User: The target is a MoaF-like domain-containing protein from Gammaproteobacteria.

Target sequence: MRSIFLFALALSGALSGCQNLPAHAGSSLADTDVFPATGHIYRVDFGSGNAFDIDFTSDHSMTFTKLQPPSRGQVETIRFDHRRIREGLYLVRWQEADRTTVVHLEDFARERVYTHITRPDGSFFSGESTLTRVH

Starting antibody Fv, with heavy (HC) and light (LC) chains each numbered sequentially: VH: QVQLVESGGNVVQPGRSLRLSCTASGFTFSKSPMHWVRQAPDKGLEWVAIITTAGDLQFYADSVKGRFTISRDNSKDTLYLQMNSLRAEDTAVYYCAKYTPLSITDYYMDVWGQGTTVTVSS VL: DIQMTQSPSTLSASVGDRVTITCRASQSVYDELAWYQQKPGKAPKLLIYKASNLQSGVPSRFSGSGSGTEFTLTISGLQPDDFATYYCQQNDLPWTFGQGTKVEIK

Here is the predicted structure of the unmutated complex.
């Protein structure tokens, strides 16, 4: 029990240290970390009827909806992370319940997303689509 | 058939404001991001701003950030540039430009207007 | 910001000459580079997209090459219509142009 207690204190100390980082120190109005898609619905359109609406419900949660047959109306909610690469350009990543791994490079200035998907069987997809706000 | 026509260029004093317009025809304006690009007399080209298709996001060159506002009215097929706190270095021909989305020249400005001239002098 | 540097700034040439214009980027732009032609009093005209692809309607005497940080526009057999100013452009936010190369009659 003493070893477990000491381990728990070390973890608490590390978490407390992270909580004291100054947010927005030195930030300007032009240099914000706000993810542009949060609170909005975006349409991702690969062409040839392959399209989705993505509801970015928070900075870390989204629900997509398929817009074309045969899967029209199919929804999935996932958790994602994002990182600003430059103004208007975000690296967005998630893993789906079946262990499919998705990387998006979301370019809000050009209204494009570059997609890389690796499925559990090792198949690999790369694609480019439009990214437009619809709501 | 695709055409962009700028208007509203004028001679103004420093510190004044001016609004440029760009009227579009021959394409679906609401599906095209739009740029402004300027060229000072006997100088090169300088990108100024871009606006997204719905007009919800705008991005600016550092030289105009905080003074210029790009906007659009998709019901009128018209792009705008509001220029405030004008300076002598803003003297230029202003072009609106676009690329053709989802084409092989996507991201490349393949359509330009004829330009409208802004002169800032006292 | 990615700086684009063209050389030469001015080039004198005769009809029929082969001319070469160089554009250098301050960091890699991969193949995301355009070339434009501009005549006095006119808007720029897209010549080359994605470093080496000819825009529709551009004569085959124009060609582009390069990737990364160094790019070249070549005009093989210069014509009277080709006396103009040429600009390279890297194709990402903030979009930046080279300072231009004026091709003049010798």
């Amino acid at each position: 029990m003493r070893s477990i207690f000491l381990f728990a204190l070390a973890l608490s100390g590390a978490l407390s240290g992270c909580q004291n980082l100054p947010a927005h120190a030195g930030s300007s109005l032009a240099d914000t970390d706000v993810f542009p898609a949060t609170g909005h619905i975006y349409r991702v359109d690969f062409g040839s009827g392959n399209a989705f609406d993505i509801d970015f419900t928070s900075d870390h949660s989204m629900t997509f909806t398929k817009l074309q047959p045969p899967s029209r109306g199919q929804v999935e909610t996932i958790r994602f992370d994002h990182r600003r690469i430059r103004e208007g350009l975000y690296l967005v990543r998630w893993q789906e319940a079946d262990r499919t791994t998705v990387v998006h490079l979301e370019d809000f200035a050009r209204e494009r997303v570059y997609t890389h998907i690796t499925r559990p069987d090792g198949s690999f997809f790369s694609g480019e689509s439009t990214l437009t706000r619809v709501h | 058939q695709v055409q962009l026509v700028e208007s509203g260029g004028n001679v103004v004093q420093p510190g004044r404001s001016l609004r440029l317009s760009c009227t579009a025809s021959g394409f679906t304006f609401s599906k095209s991001p739009m740029h402004w690009v300027r060229q000072a007399p006997d100088k090169g080209l300088e990108w100024v701003a871009i606006i997204t298709t719905a007009g919800d996001l705008q991005f600016y060159a550092d030289s105009v950030k905080g003074r210029f506002t790009i906007s659009r009215d998709n019901s009128k097929d018209t792009l705008y540039l509001q220029m405030n706190s004008l300076r002598a270095e803003d003297t230029a021909v202003y072009y609106c430009a676009k690329y053709t989305p989802l084409s092989i020249t996507d991201y490349y400005m393949d359509v330009w207007g004829q330009g409208t001239t802004v002169t800032v002098s006292s | 910001d990615i700086q684009m540097t063209q050389s030469p700034s001015t080039l004198s040439a005769s009809v029929g000459d082969r001319v070469t214009i160089t554009c250098r980027a301050s960091q890699s732009v991969y193949d995301e580079l355009a070339w434009y032609q501009q005549k006095p009093g006119k808007a720029p005209k897209l010549l080359i997209y994605k470093a080496s692809n000819l825009q529709s309607g551009v004569p085959s005497r124009f060609s582009g090459s390069g990737s990364g940080t160094e790019f070249t526009l070549t005009i093989s057999g210069l014509q009277p219509d080709d006396f103009a100013t040429y600009y390279c452009q890297q194709n990402d936010l903030p979009w930046t142009f080279g300072q231009g190369t004026k091709v003049e009659i010798k």

Model: All structures and effects discussed here are computational predictions, judged at the binding interface rather than measured.

User: What does HC T52S + LC W95Y do? Thr52 in CDR-H2 packs against target Glu111, and Trp95 in CDR-L3 grazes target Arg110.

Model: The pair is predicted to be strongly deleterious. No reliable binding pose emerges. Both side chains shrink, which may loosen the fit around these neighboring target residues, but their effects cannot be separated.

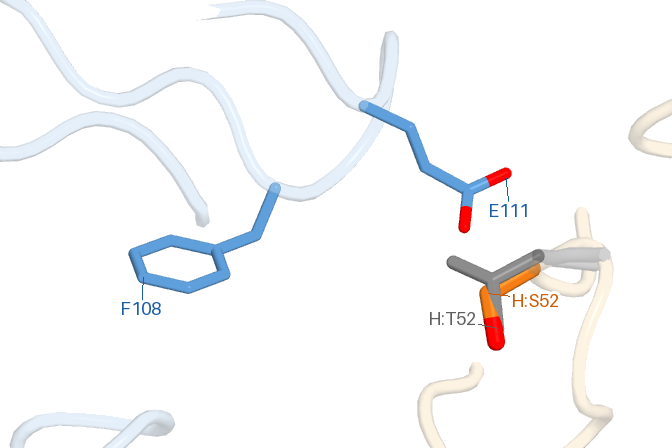
HC T52S near target Phe108 and Glu111, with the old side chain gray, the new one orange and target residues blue. Here and below, any dashes link polar atoms that lie close in one sampled model; only those that persist from model to model count as bonds in the text.

User: And HC F59D + LC L93W? Phe59 in CDR-H2 rests on target Glu87, Gly88, Phe108 and Ala109, while Leu93 in CDR-L3 touches Arg86 and Glu87.

Model: Predicted affinity falls sharply, and the antibody cannot be placed with confidence. Losing the phenyl ring or crowding the site with tryptophan could each be responsible.

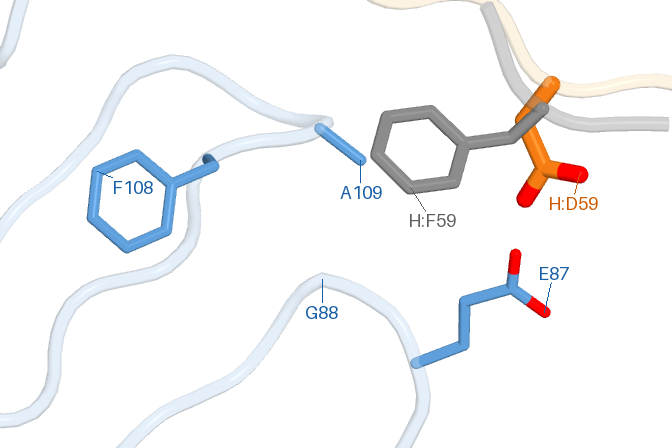
HC F59D beside target Glu87, Gly88, Phe108 and Ala109.

User: What about HC F59D alone, replacing that same ring?

Model: It is a large predicted loss, again without a dependable pose, so this mutation suffices to do the damage. Aspartate probably covers the two target loops poorly, and it brings a negative charge toward Glu87.

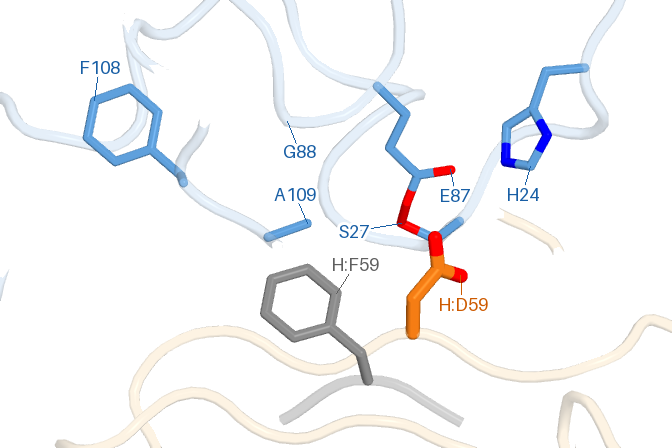
HC F59D with target His24, Ser27, Glu87, Gly88, Phe108 and Ala109.

User: How does HC T52H + HC D106W fare? Thr52 contacts target Glu111, and Asp106 in CDR-H3 forms a salt bridge with target Arg112 while lying near the like-charged Glu128.

Model: It is far inferior by the score. The modelled pose is too uncertain to read contacts from. Two bulkier rings may not fit, and tryptophan cannot keep the salt bridge, but neither mutation can be singled out.

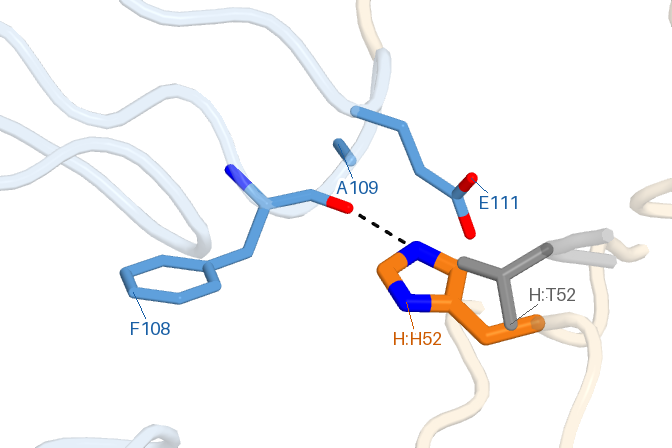
HC T52H near target Phe108, Ala109 and Glu111.

User: What happens with HC F59L + LC L93S, at the two residues flanking target Glu87?

Model: Predicted affinity drops steeply. Leu59 keeps target Glu87 and Ala109 but loses Gly88 and Phe108, and Ser93 touches only Arg86. The antibody shifts, gaining some packing elsewhere but breaking the salt bridges from LC Asp92 to target Arg86 and Arg110. The smaller side chains may no longer hold CDR-L3 in position against those arginines.

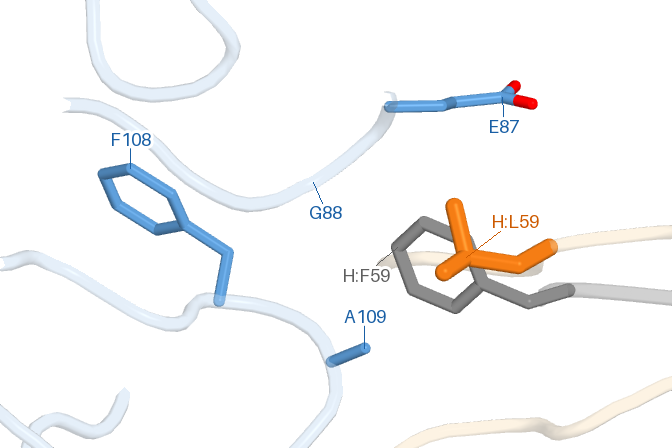
HC F59L with target Glu87, Gly88, Phe108 and Ala109.

User: Leu57 in CDR-H2 packs against target Phe108. What does HC L57Y change?

Model: It is predicted to be neutral, so the starting design remains the current lead. Tyr57 keeps Phe108, packs on target Pro36, and hydrogen bonds to the Pro36 backbone and Tyr42. However, the pose moves and HC Tyr99 loses its hydrogen bond to the target Arg110 backbone, which may cancel the benefit.

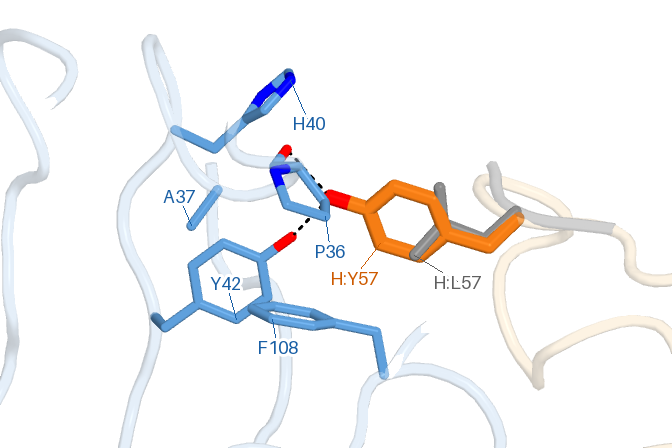
HC L57Y near target Pro36, Ala37, His40, Tyr42 and Phe108, with the old binder overlaid on the new pose.

User: And HC F59N, an uncharged amide where the ring spans the target's Glu87 and Phe108 loops?

Model: The mutation is predicted to be strongly deleterious, and no trustworthy pose is found. Since asparagine fares as poorly as aspartate, charge repulsion cannot be the whole explanation. The missing broad, nonpolar surface is the likelier cause.

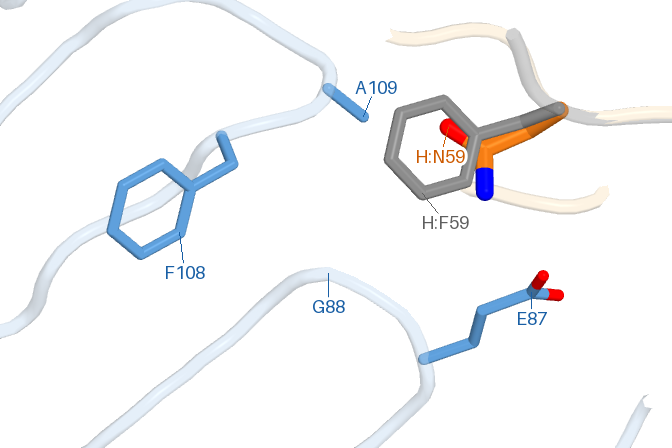
HC F59N near target Glu87, Gly88, Phe108 and Ala109, with the mutant overlaid on the earlier design's pose.

User: What about HC F59L + HC P101K? Phe59 covers that same patch, and Pro101 in CDR-H3 only brushes target Arg112.

Model: This mutant is much inferior by the score. Leu59 again reaches only target Glu87 and Ala109, while Lys101 packs on Thr130. The shifted pose adds some contacts, but HC Tyr99 loses its bond to target Arg110, and HC Thr53 and Tyr107 stop packing on Glu111 and Arg112. Thinner coverage at 59 and a loop freed from proline could both contribute.

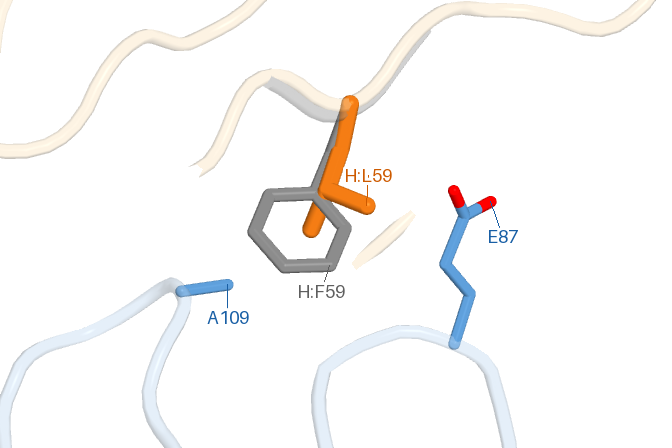
HC F59L beside target Glu87 and Ala109, with the old binder overlaid on the new pose.

User: Thr53 in CDR-H2 packs on target Glu111 and hydrogen bonds to it through both backbone and side chain. How does HC T53S do?

Model: Predicted affinity rises, and this mutant becomes the current lead. Ser53 keeps both kinds of hydrogen bond but gives up the packing. The pose shifts, and HC Asp106 loses its salt bridge to target Arg112. These contacts do not explain the gain, though dropping the methyl group may let the hydroxyl settle more comfortably against Glu111.

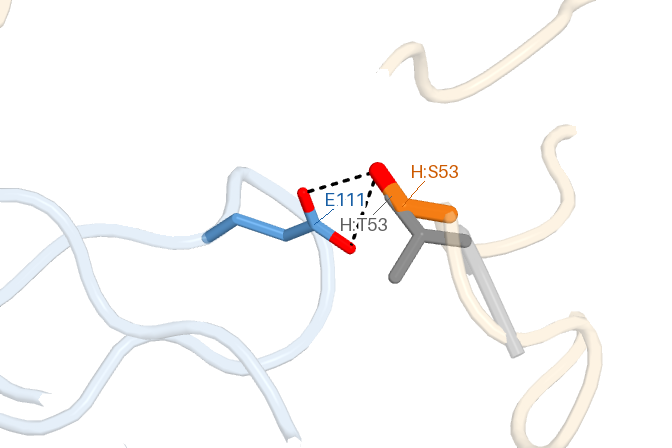
HC T53S at target Glu111, with the old binder overlaid on the new pose.

User: On that lead, what does HC I50Y + LC V29Y do? HC Ile50 in CDR-H2 grazes target Ala109, and LC Val29 in CDR-L1 packs on target Leu6.

Model: The result is a large predicted loss. Tyr50 packs on Ala109 and hydrogen bonds to its backbone, but Tyr29 makes no stable target contact. The antibody moves, and the salt bridge from framework HC Lys65 to target Glu87 disappears. The added bulk at either site may displace more than the new bond repays.

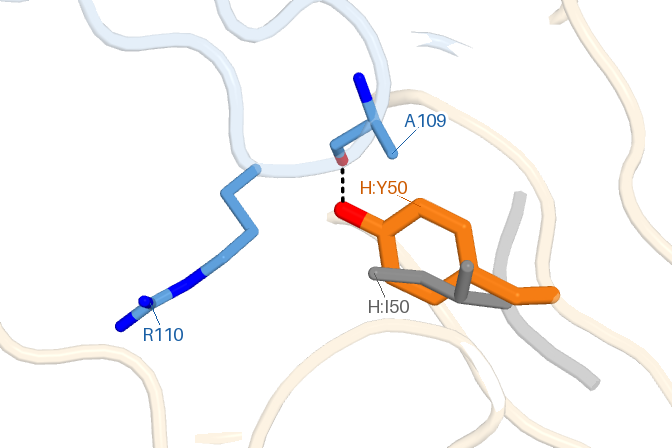
HC I50Y near target Ala109 and Arg110.

User: And HC F59L + LC V29L, where Phe59 covers the two target loops and Val29 meets target Leu6?

Model: It is inferior to the current lead by the score. Leu59 retains only target Glu87, Leu29 has no lasting contact, and HC Leu57 loses the contact with target Pro36 that it has in this lead. Leucine at 59 consistently covers less than phenylalanine, a plausible cause, although it always comes with a second mutation.

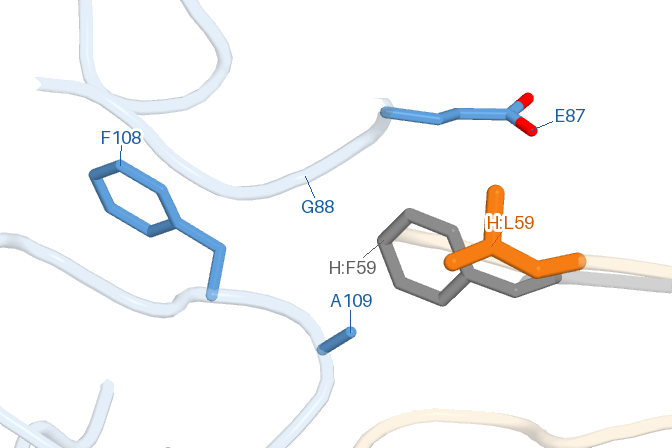
HC F59L alongside target Glu87, Gly88, Phe108 and Ala109.

User: HC Leu57 now touches target Pro36 and Phe108. What does HC L57I do?

Model: Predicted affinity falls. Ile57 keeps Phe108 but loses Pro36, while HC Tyr107 picks up packing on target Arg110. Isoleucine branches closer to the backbone, so its shape probably suits this gap less well than leucine or tyrosine, both of which can reach Pro36.

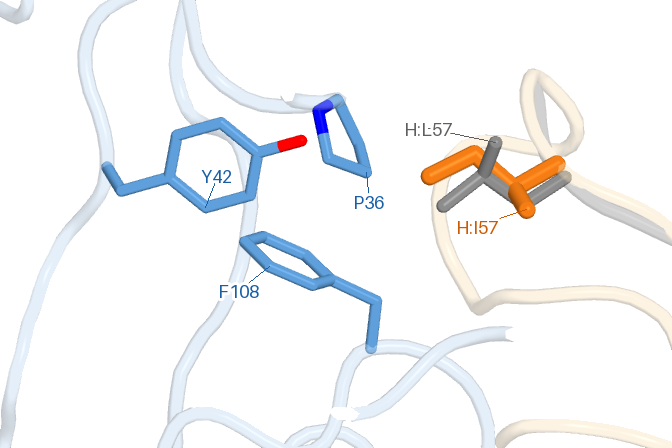
HC L57I with target Pro36, Tyr42 and Phe108.

User: How about HC I104Q + HC T105P in CDR-H3? Ile104 packs on target Phe46. Thr105 packs on target Glu128 and Ser129, hydrogen bonds to Glu128, and bonds to Arg112 through its backbone.

Model: The pair is predicted to be beneficial and is carried forward in the current lead. Gln104 leaves Phe46 and just skims target Thr130. Pro105 keeps the packing and the backbone bond to Arg112 but loses the hydrogen bond to Glu128, and LC Leu93 loses target Arg86. The contacts alone do not account for the gain. Proline may stiffen the loop in a suitable shape, or glutamine may better tolerate solvent, but neither is tested alone.

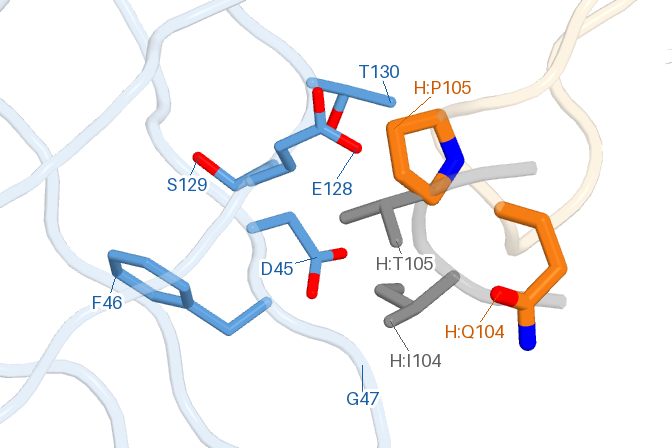
HC I104Q + HC T105P near target Asp45, Phe46, Gly47, Glu128, Ser129 and Thr130.

User: What does HC P33R + LC N91W do? Pro33 in CDR-H1 packs on target Glu111, and the backbone of Asn91 in CDR-L3 hydrogen bonds to target Arg110.

Model: It is a predicted loss. Arg33 forms a salt bridge with Glu111 and packs on it and Arg110, while Trp91 keeps the backbone bond. Yet the pose shifts, separating HC Pro105 from target Glu128 and removing the packing of LC Asp92 on Arg110. The larger side chains may crowd this loop despite the new charge pair.

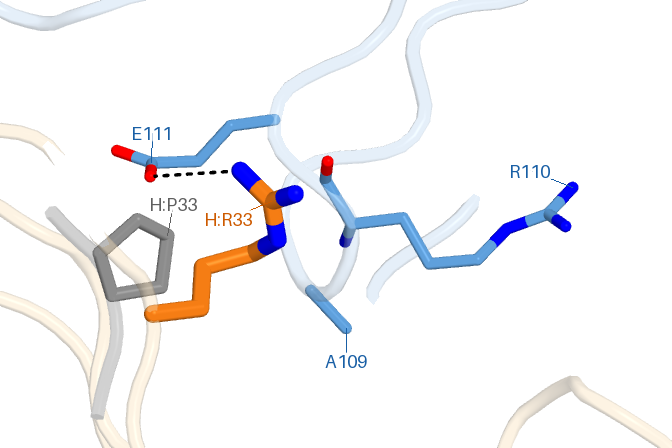
HC P33R near target Ala109, Arg110 and Glu111.

User: Which design is best overall?

Model: The one carrying HC T53S + HC I104Q + HC T105P. It is far superior to the start by the score, and its interface is predicted with confidence.

Final sequence: VH: QVQLVESGGNVVQPGRSLRLSCTASGFTFSKSPMHWVRQAPDKGLEWVAIITSAGDLQFYADSVKGRFTISRDNSKDTLYLQMNSLRAEDTAVYYCAKYTPLSQPDYYMDVWGQGTTVTVSS VL: DIQMTQSPSTLSASVGDRVTITCRASQSVYDELAWYQQKPGKAPKLLIYKASNLQSGVPSRFSGSGSGTEFTLTISGLQPDDFATYYCQQNDLPWTFGQGTKVEIK

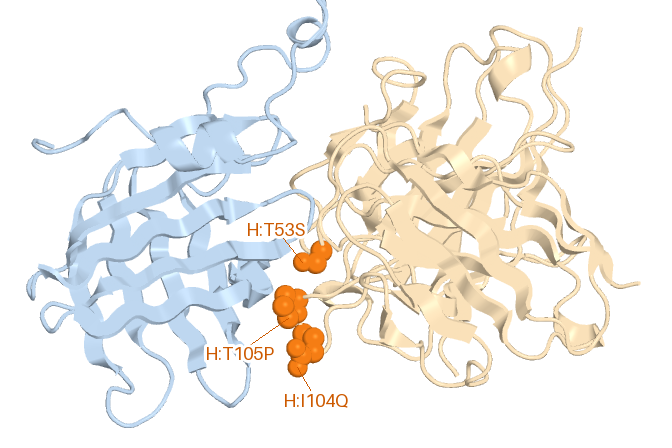
The whole final complex, with the target pale blue, the binder pale orange and side chains that differ from the start shown as orange spheres.

User: What does this target want from a binder?

Model: The predictions favor a broad aromatic side chain at HC 59, covering target Glu87, Gly88, Phe108 and Ala109, with leucine at HC 57 reaching Pro36 and Phe108. They prefer a small hydroxyl at HC 53 for target Glu111, and the HC Gln104 and Pro105 pair by the strand from Glu128 to Thr130.

Complementary charges surround this packing in the final model. LC Asp92 pairs with target Arg86 and Arg110, LC Glu32 with Arg110 and Arg112, LC Lys50 with Glu128, and HC Asp56 with Arg133, though none is mutated to test its worth.

The predictions argue against small polar residues at HC 59 and isoleucine at HC 57. Less directly, since the mutations come in pairs, they disfavor leucine at HC 59, changes at HC 52 and extra bulk around target Ala109 to Glu111. A new hydrogen bond or salt bridge brings no predicted gain in these mutants when the pose shifts and established contacts are lost.